# Mutations in a minibinder against an Azorhizobium ParD antitoxin

The target is a type II toxin-antitoxin system ParD family antitoxin from Azorhizobium.

Target sequence: MPPALPGATIAARRQAMNVPLSRKWQAFVDEEVRSGRFPSSEAVVEAGLELMAEQERRLAELKAHLEAAIAEGGSYTDEEVEAELEARYARRIADRS

Starting binder sequence: MKLTLEERAAAIEELVERGELTNKKIAEKLAEILERISDAISEAGKKDPRKALRAAKDYIKKYGKGLPKKLVDAIFDLILKKIEELN

This is the structural model for those sequences.
Amino acid sequence: MPPALPGATIAARRQAMNVPLSRKWQAFVDEEVRSGRFPSSEAVVEAGLELMAEQERRLAELKAHLEAAIAEGGSYTDEEVEAELEARYARRIADRS
Amino acid sequence: MKLTLEERAAAIEELVERGELTNKKIAEKLAEILERISDAISEAGKKDPRKALRAAKDYIKKYGKGLPKKLVDAIFDLILKKIEELN
Repeated sequence: MPPALPGATIAARRQAMNVPLSRKWQAFVDEEVRSGRFPSSEAVVEAGLELMAEQERRLAELKAHLEAAIAEGGSYTDEEVEAELEARYARRIADRS
Repeated sequence: MKLTLEERAAAIEELVERGELTNKKIAEKLAEILERISDAISEAGKKDPRKALRAAKDYIKKYGKGLPKKLVDAIFDLILKKIEELN
């Protein structure tokens, strides 16, 4: 670890997580920046993290819906399945015309 | 939810694998249905929404027994969205 330069200000340096990327992911990040799709390696990584966080939010939302539906219960009979899906189909066709 | 049938099935399988769902039997059944119903609808043929609808009805009646109503309601909506995308 090289020593800090004499006279350098402390204010600009932020303690950040330093996570080395595997060779595969370093190559991917480099290409995204080289192609111009992202302005920096940091932007590529942050976009990936944002996608992951969005997936976690969607999974949590799905989980909540599934648990509520399971708790509410009930069931469709075969006749109800036939009638309900047919009715919904008809409504969608009518809405499209 | 704006996920495709395949994306929704994968998400449910993820929740099951993580052990996050209280009733694992229902969750596993739902994931299986969502994955297979997309294939069943596609096998009924593009540009024939009545055949796709028939296939979906038959599949739910055969494999969807015991599912809570609101879960089946969500499946209905996804089925109709898939049929629209194919046609």

All structures and outcomes are computed predictions, with nothing measured in the laboratory.

## R8K/R50H

For the binder carrying R8K/R50H, predicted association with the target is on par with the parent sequence, meaning the best design so far. Binder Arg50 forms a salt bridge with target Glu86 and rests on target Tyr89, whereas His50 only grazes the tyrosine. Lys8 loses a marginal contact with target Leu62. The salt bridge appears dispensable here, but only improvements are carried forward, so neither mutation is kept.

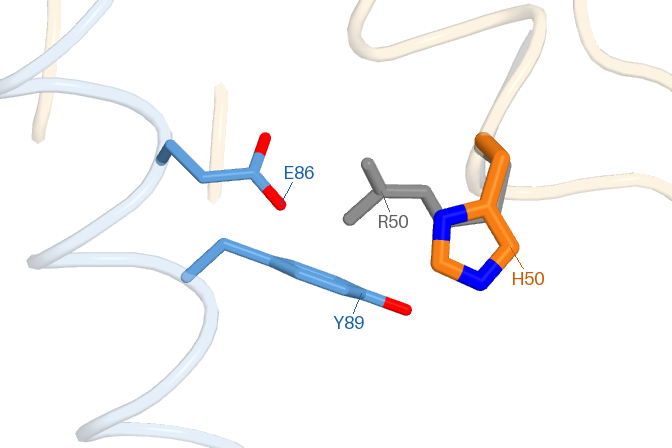
R50H beside target Glu86 and Tyr89, with the old side chain gray, the new one orange and target residues blue. Only one of the repeated predictions is pictured each time, with dashes for its possible hydrogen bonds; the description keeps to bonds found in a majority of the models.

## I60V/L71I

According to the prediction, I60V/L71I makes the binder no better or worse at holding the target. Binder position 60 still meets target Val81, and position 71 still meets target Leu66 and Ala69. Both sites seem to accept a similar aliphatic side chain.

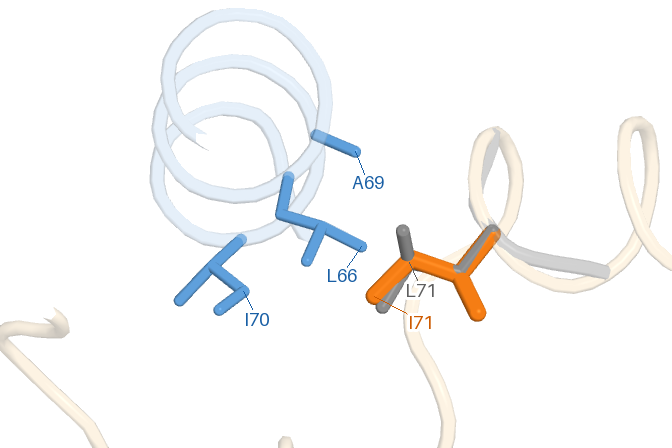
L71I with target Leu66, Ala69 and Ile70.

## R18M/P68S/L71Y/L80E

Relative to the parent sequence, R18M/P68S/L71Y/L80E is predicted to strongly disfavor complex formation. No reliable binding arrangement emerges, so only the old contacts can be read. Binder Arg18 pairs with target Glu56, Pro68 and Leu71 cover the patch around target Ala69, and Leu80 lies against target Leu85, Arg88, Tyr89 and Arg92. A carboxylate in that last, partly hydrophobic site may be costly, although no mutation is isolated.

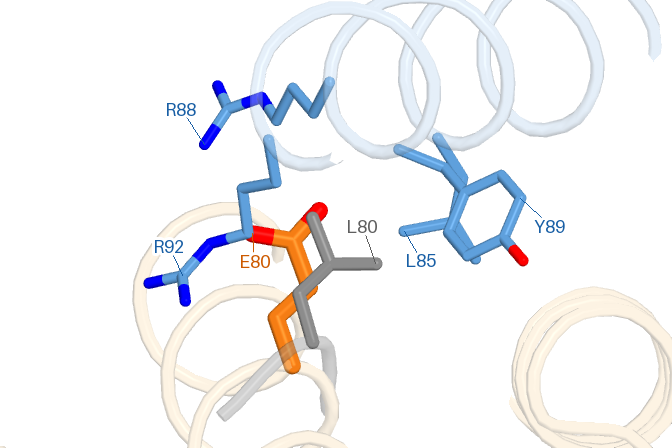
L80E laid onto the parent pose, with target Leu85, Arg88, Tyr89 and Arg92.

## R8Q/I12V

The binder receives R8Q/I12V, and the computed outcome for binding is essentially no change. Before and after, both helix 1 positions only skim target Leu62, with position 12 also near target Leu66. Such peripheral contact may explain the tolerance.

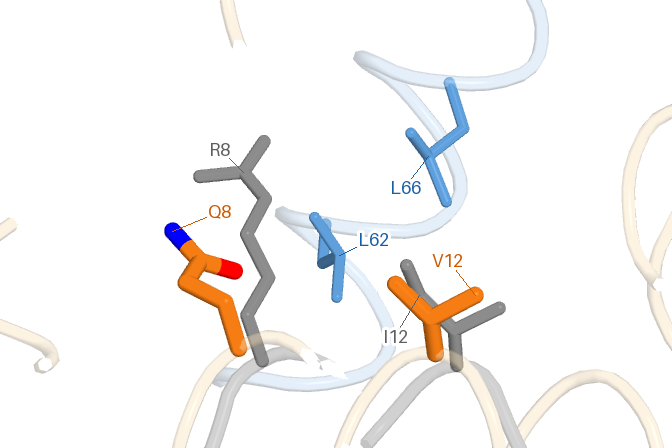
I12V and R8Q near target Leu62 and Leu66.

## E14I/L71M

E14I/L71M improves predicted affinity for the target and is carried forward. In binder helix 1, Glu14 hardly reaches target Leu59, whereas Ile14 packs against it. In helix 4, Met71 retains target Leu66 and Ala69 and adds target Ile70, which binder Ile26 and Pro68 cease to contact. Both mutations plausibly suit this hydrophobic face, one by replacing a charge and the other through a longer, flexible side chain, but their shares cannot be separated.

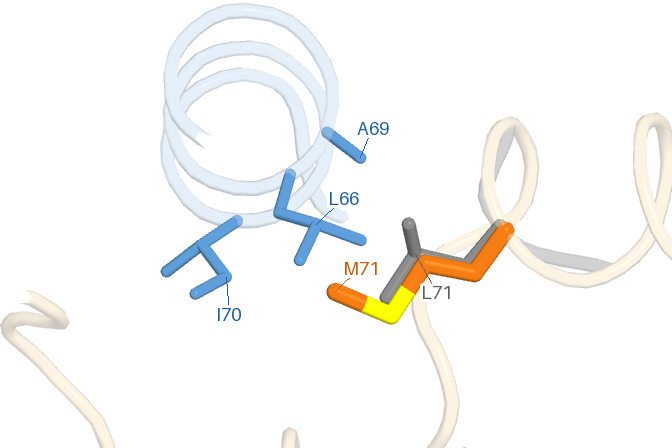
L71M with target Leu66, Ala69 and Ile70.

## K57P/L80A

With K57P/L80A, modelled association is disfavored relative to the new parent sequence. Binder Pro57 still touches target Glu82 and Leu85 but lacks the lysine's salt bridges to target Glu82 and Glu86. Ala80 keeps target Tyr89 and Arg92 while losing target Leu85 and Arg88. Reduced packing, lost charge pairing and proline's strain on helix 3 could all contribute.

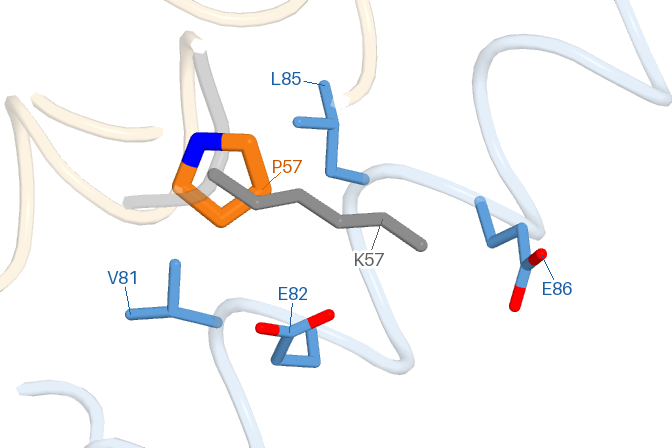
K57P with target Val81, Glu82, Leu85 and Glu86.

## E20H/L67N/K69T/D73W

According to the prediction, E20H/L67N/K69T/D73W makes the binder far worse at holding the target, and its placement becomes uncertain. In the parent sequence, Glu20 touches target Lys63, while Leu67 and Lys69 adjoin the target loop at Gly74 and Ser75. Binder Asp73 hydrogen-bonds to target Tyr76 and pairs with target Arg88. A bulky, neutral tryptophan cannot keep that salt bridge, which is one possible cause among several.

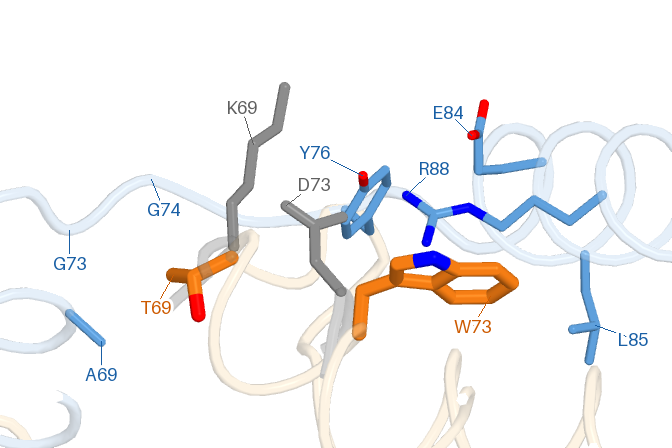
D73W and K69T laid onto the parent pose, with target residues including Gly73, Gly74, Tyr76 and Arg88.

## M1Y/K57H/M71D/L80R

Relative to the parent sequence, M1Y/K57H/M71D/L80R is expected to sharply disfavor complex formation. The complex cannot be modelled with confidence. Binder Met1 is peripheral beforehand, but Lys57 pairs with target Glu82 and Glu86, and Met71 and Leu80 cover target Leu66 and Leu85, respectively. Putting charges at both of these hydrophobic contacts is a likely, though unproven, source of the loss.

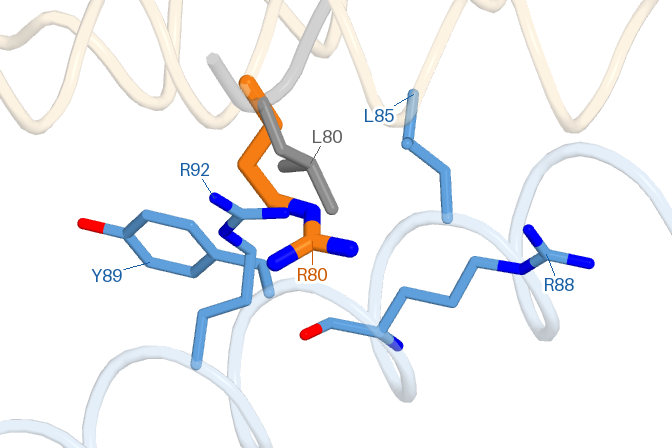
L80R laid onto the parent pose, with target Leu85, Arg88, Tyr89 and Arg92.

## I12Y/L53I/A56V/K57R

The mutations I12Y/L53I/A56V/K57R are introduced, and predicted binding declines. Binder Tyr12 gains packing on target Leu62 and Leu66, Ile53 retains target Leu85 and Tyr89, and Val56 remains marginal. Arg57 keeps target Glu82 but gives up target Leu85 and Glu86. Two new β-branched residues might unsettle helix 3, but the contacts do not single out a cause.

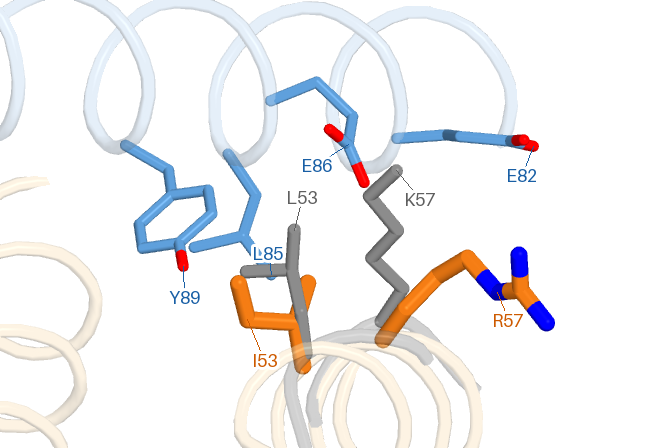
K57R and L53I with target Glu82, Leu85, Glu86 and Tyr89.

## R18K/E20D/L67F/A74M

R18K/E20D/L67F/A74M leaves predicted affinity about where it is. Binder Lys18 loses the arginine's salt bridge to target Glu56, suggesting that this pair contributes little. Asp20 still touches target Lys63, and the larger Phe67 and Met74 make only glancing contacts.

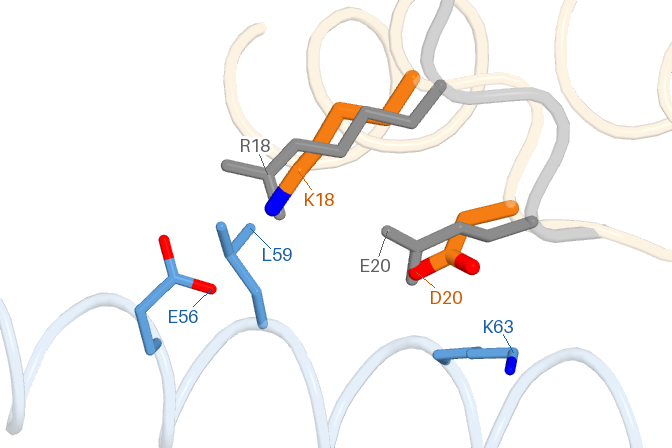
E20D and R18K with target Glu56, Leu59 and Lys63.

## P49G/K57R/K69L/K81D

For the binder carrying P49G/K57R/K69L/K81D, predicted association is favored over the parent sequence, which this design now replaces. Binder Leu69 keeps the backbone hydrogen bond to target Gly73 and adds one to target Gly74. Asp81 forms a salt bridge with target Arg92, which the like-charged lysine scarcely approaches. Gly49 stays peripheral, and Arg57 again holds only target Glu82. Better loop pairing and charge matching are plausible reasons, though neither is tested alone.

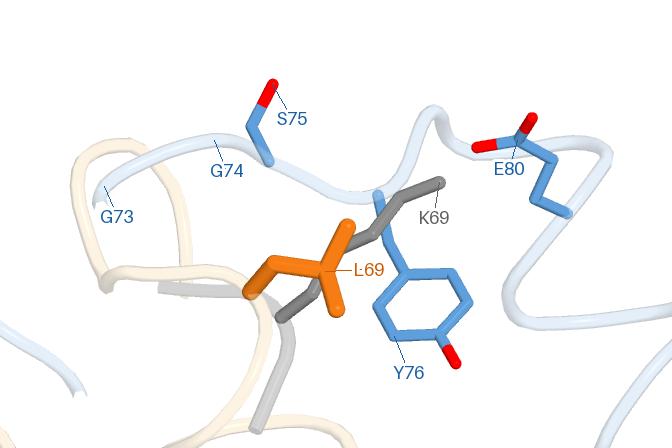
K69L with target Gly73, Gly74, Ser75, Tyr76 and Glu80.

## R8W/G49Y/L53Y/I60F

In the prediction, R8W/G49Y/L53Y/I60F makes the binder worse at holding the target. Binder Tyr49 reaches target Tyr89, Ile93 and Arg96, Tyr53 adds hydrogen bonding to target Glu86, and Phe60 retains target Val81. However, Trp8 trades a hydrogen bond to target His65 for packing, and binder Arg57 loses target Glu82. The aromatic rings may disturb the existing fit more than their new contacts repay.

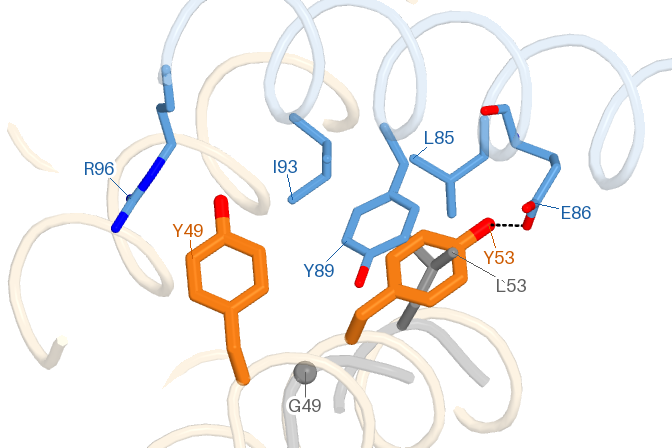
L53Y and G49Y with target Leu85, Glu86, Tyr89, Ile93 and Arg96.

## L21M/D77E

Relative to the parent sequence, L21M/D77E seems to leave modelled complex formation unaffected. Met21, in a binder loop, keeps target Leu66 and Glu67 but loses target Lys63. Binder Glu77 preserves the salt bridges to target Arg88 and Arg92, suggesting that either acidic side chain serves.

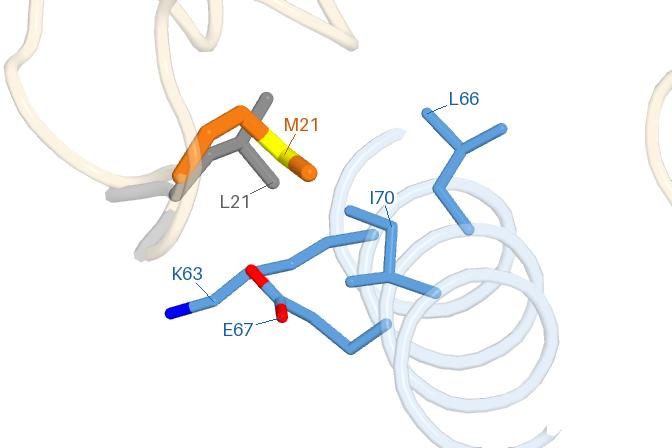
L21M with target Lys63, Leu66, Glu67 and Ile70.

## I12K/K65E

The binder acquires I12K/K65E, and the computed result is a steep decline in binding. No dependable pose is found. Judging from the parent sequence, Lys12 would bring a charge near target Leu62 and Leu66, while Glu65 would turn a salt bridge with target Asp78 into a repulsion. Either could be responsible.

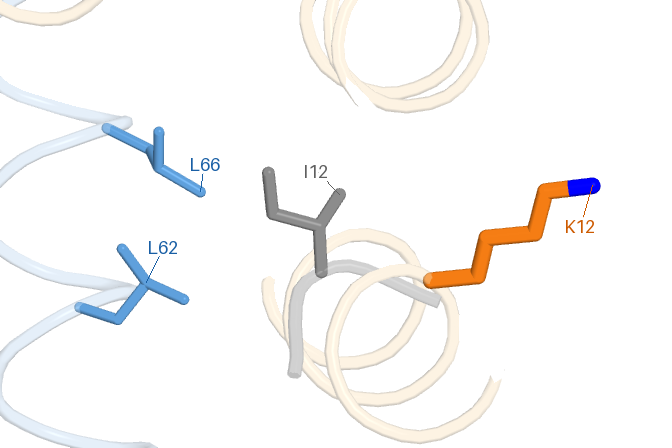
I12K laid onto the parent pose, with target Leu62 and Leu66.

## I12P/L15A/D77N/E84R

I12P/L15A/D77N/E84R greatly weakens predicted affinity, leaving the binder's position unresolved. Pro12 may distort helix 1, and Ala15 shortens a side chain that covers target Leu59, Leu62 and Lys63. In helix 4, Asn77 removes and Arg84 reverses a negative charge paired with target Arg92. Both ends of the interface are thus probably compromised.

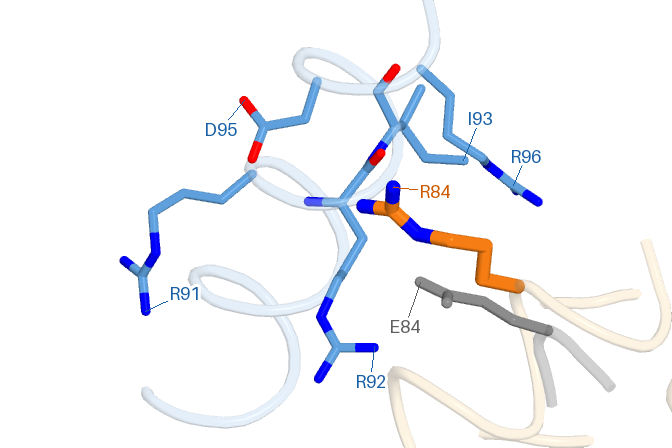
E84R laid onto the parent pose, with target Arg91, Arg92, Ile93, Asp95 and Arg96.

## R8L/L15Q/R50Y/E84N

With R8L/L15Q/R50Y/E84N, computed association is strongly disfavored relative to the parent sequence. Binder Gln15 exchanges the leucine's packing for a hydrogen bond to the backbone of target Leu59. Leu8 loses the hydrogen bond to target His65, and Tyr50 and Asn84 lose salt bridges to target Glu86 and Arg92, respectively. Since positions 8 and 50 tolerate other substitutions, positions 15 and 84 are the likelier causes.

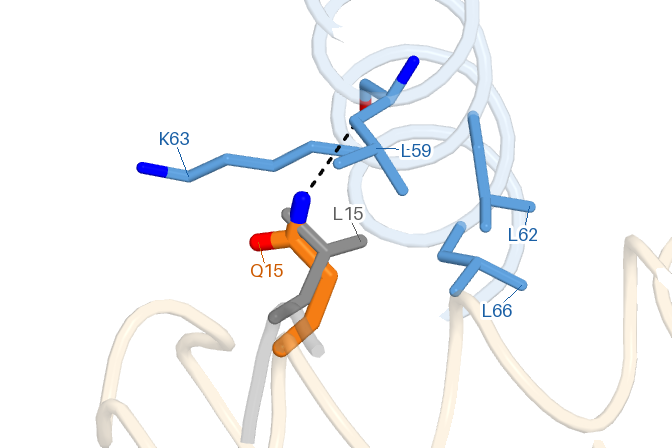
L15Q with target Leu59, Leu62, Lys63 and Leu66.

## A11G/L67W

According to the prediction, A11G/L67W loosens the binder's hold on the target. Before and after, position 11 only brushes target Leu59 and Leu62, and position 67 target Gly74 and Ser75. These contacts do not explain the decline, although glycine may destabilize helix 1.

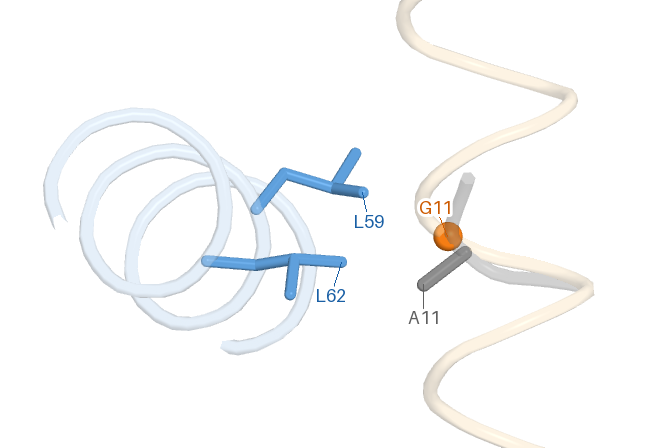
A11G near target Leu59 and Leu62.

## I60F/L80Y

Relative to the parent sequence, I60F/L80Y is predicted to disfavor complex formation. Binder Phe60 no longer holds target Val81. Tyr80 gains packing on target Leu85 and a hydrogen bond to its backbone, but binder Ile79 loses that leucine and binder Asp77 loses its salt bridge to target Arg92. The rings may be too bulky for these sites.

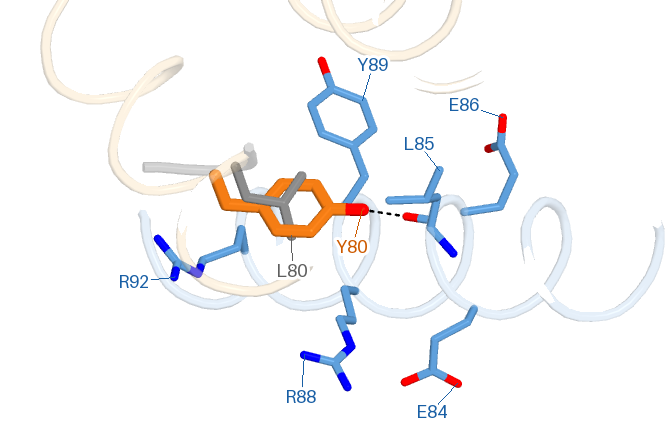
L80Y with target Glu84, Leu85, Glu86, Arg88, Tyr89 and Arg92.

## E14I/P49G/K57R/K69L/L71M/K81D

The best design overall combines E14I/L71M with P49G/K57R/K69L/K81D. It is predicted to bind better than the starting sequence, and its interface is modelled with confidence.

Final binder sequence: MKLTLEERAAAIEILVERGELTNKKIAEKLAEILERISDAISEAGKKDGRKALRAARDYIKKYGKGLPLKMVDAIFDLILDKIEELN

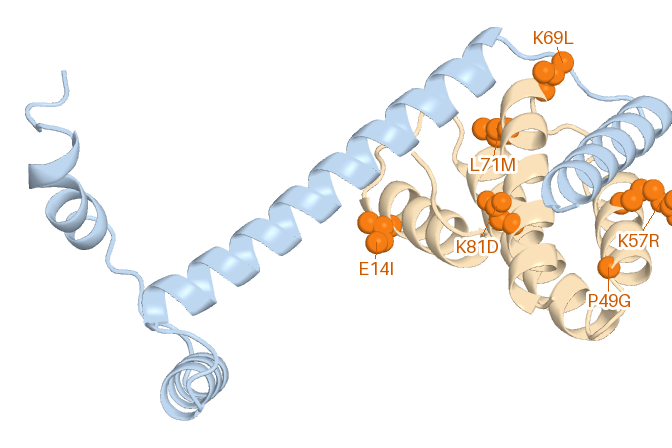
The final complex, with the target pale blue, the binder pale orange and side chains that differ from the start as orange spheres.

The predictions favor nonpolar coverage of two target helices, although every inference here rests on grouped mutations. Binder Ile14, Leu15, Leu21 or Met21, and Met71 suit the face running from target Leu59 to Ile70. Binder Leu53, Ile60 or Val60, Leu80 and the unmutated Phe76 suit target Val81, Leu85 and Tyr89. Between these patches, binder Leu69 pairs its backbone with the target loop, and binder Asp73 engages target Tyr76.

The favored charges are complementary: acids at binder positions 73, 77, 81 and 84 face target Arg88 and Arg92, while bases at 57, 61 and 65 face target Asp78 and Glu82. The salt bridges from binder positions 18 and 50 appear optional. The predictions argue against charges at binder positions 12, 71 or 80, small or polar residues at 15, aromatic rings at 53, 60 or 80, proline in mid-helix, and loss of the helix 4 acids.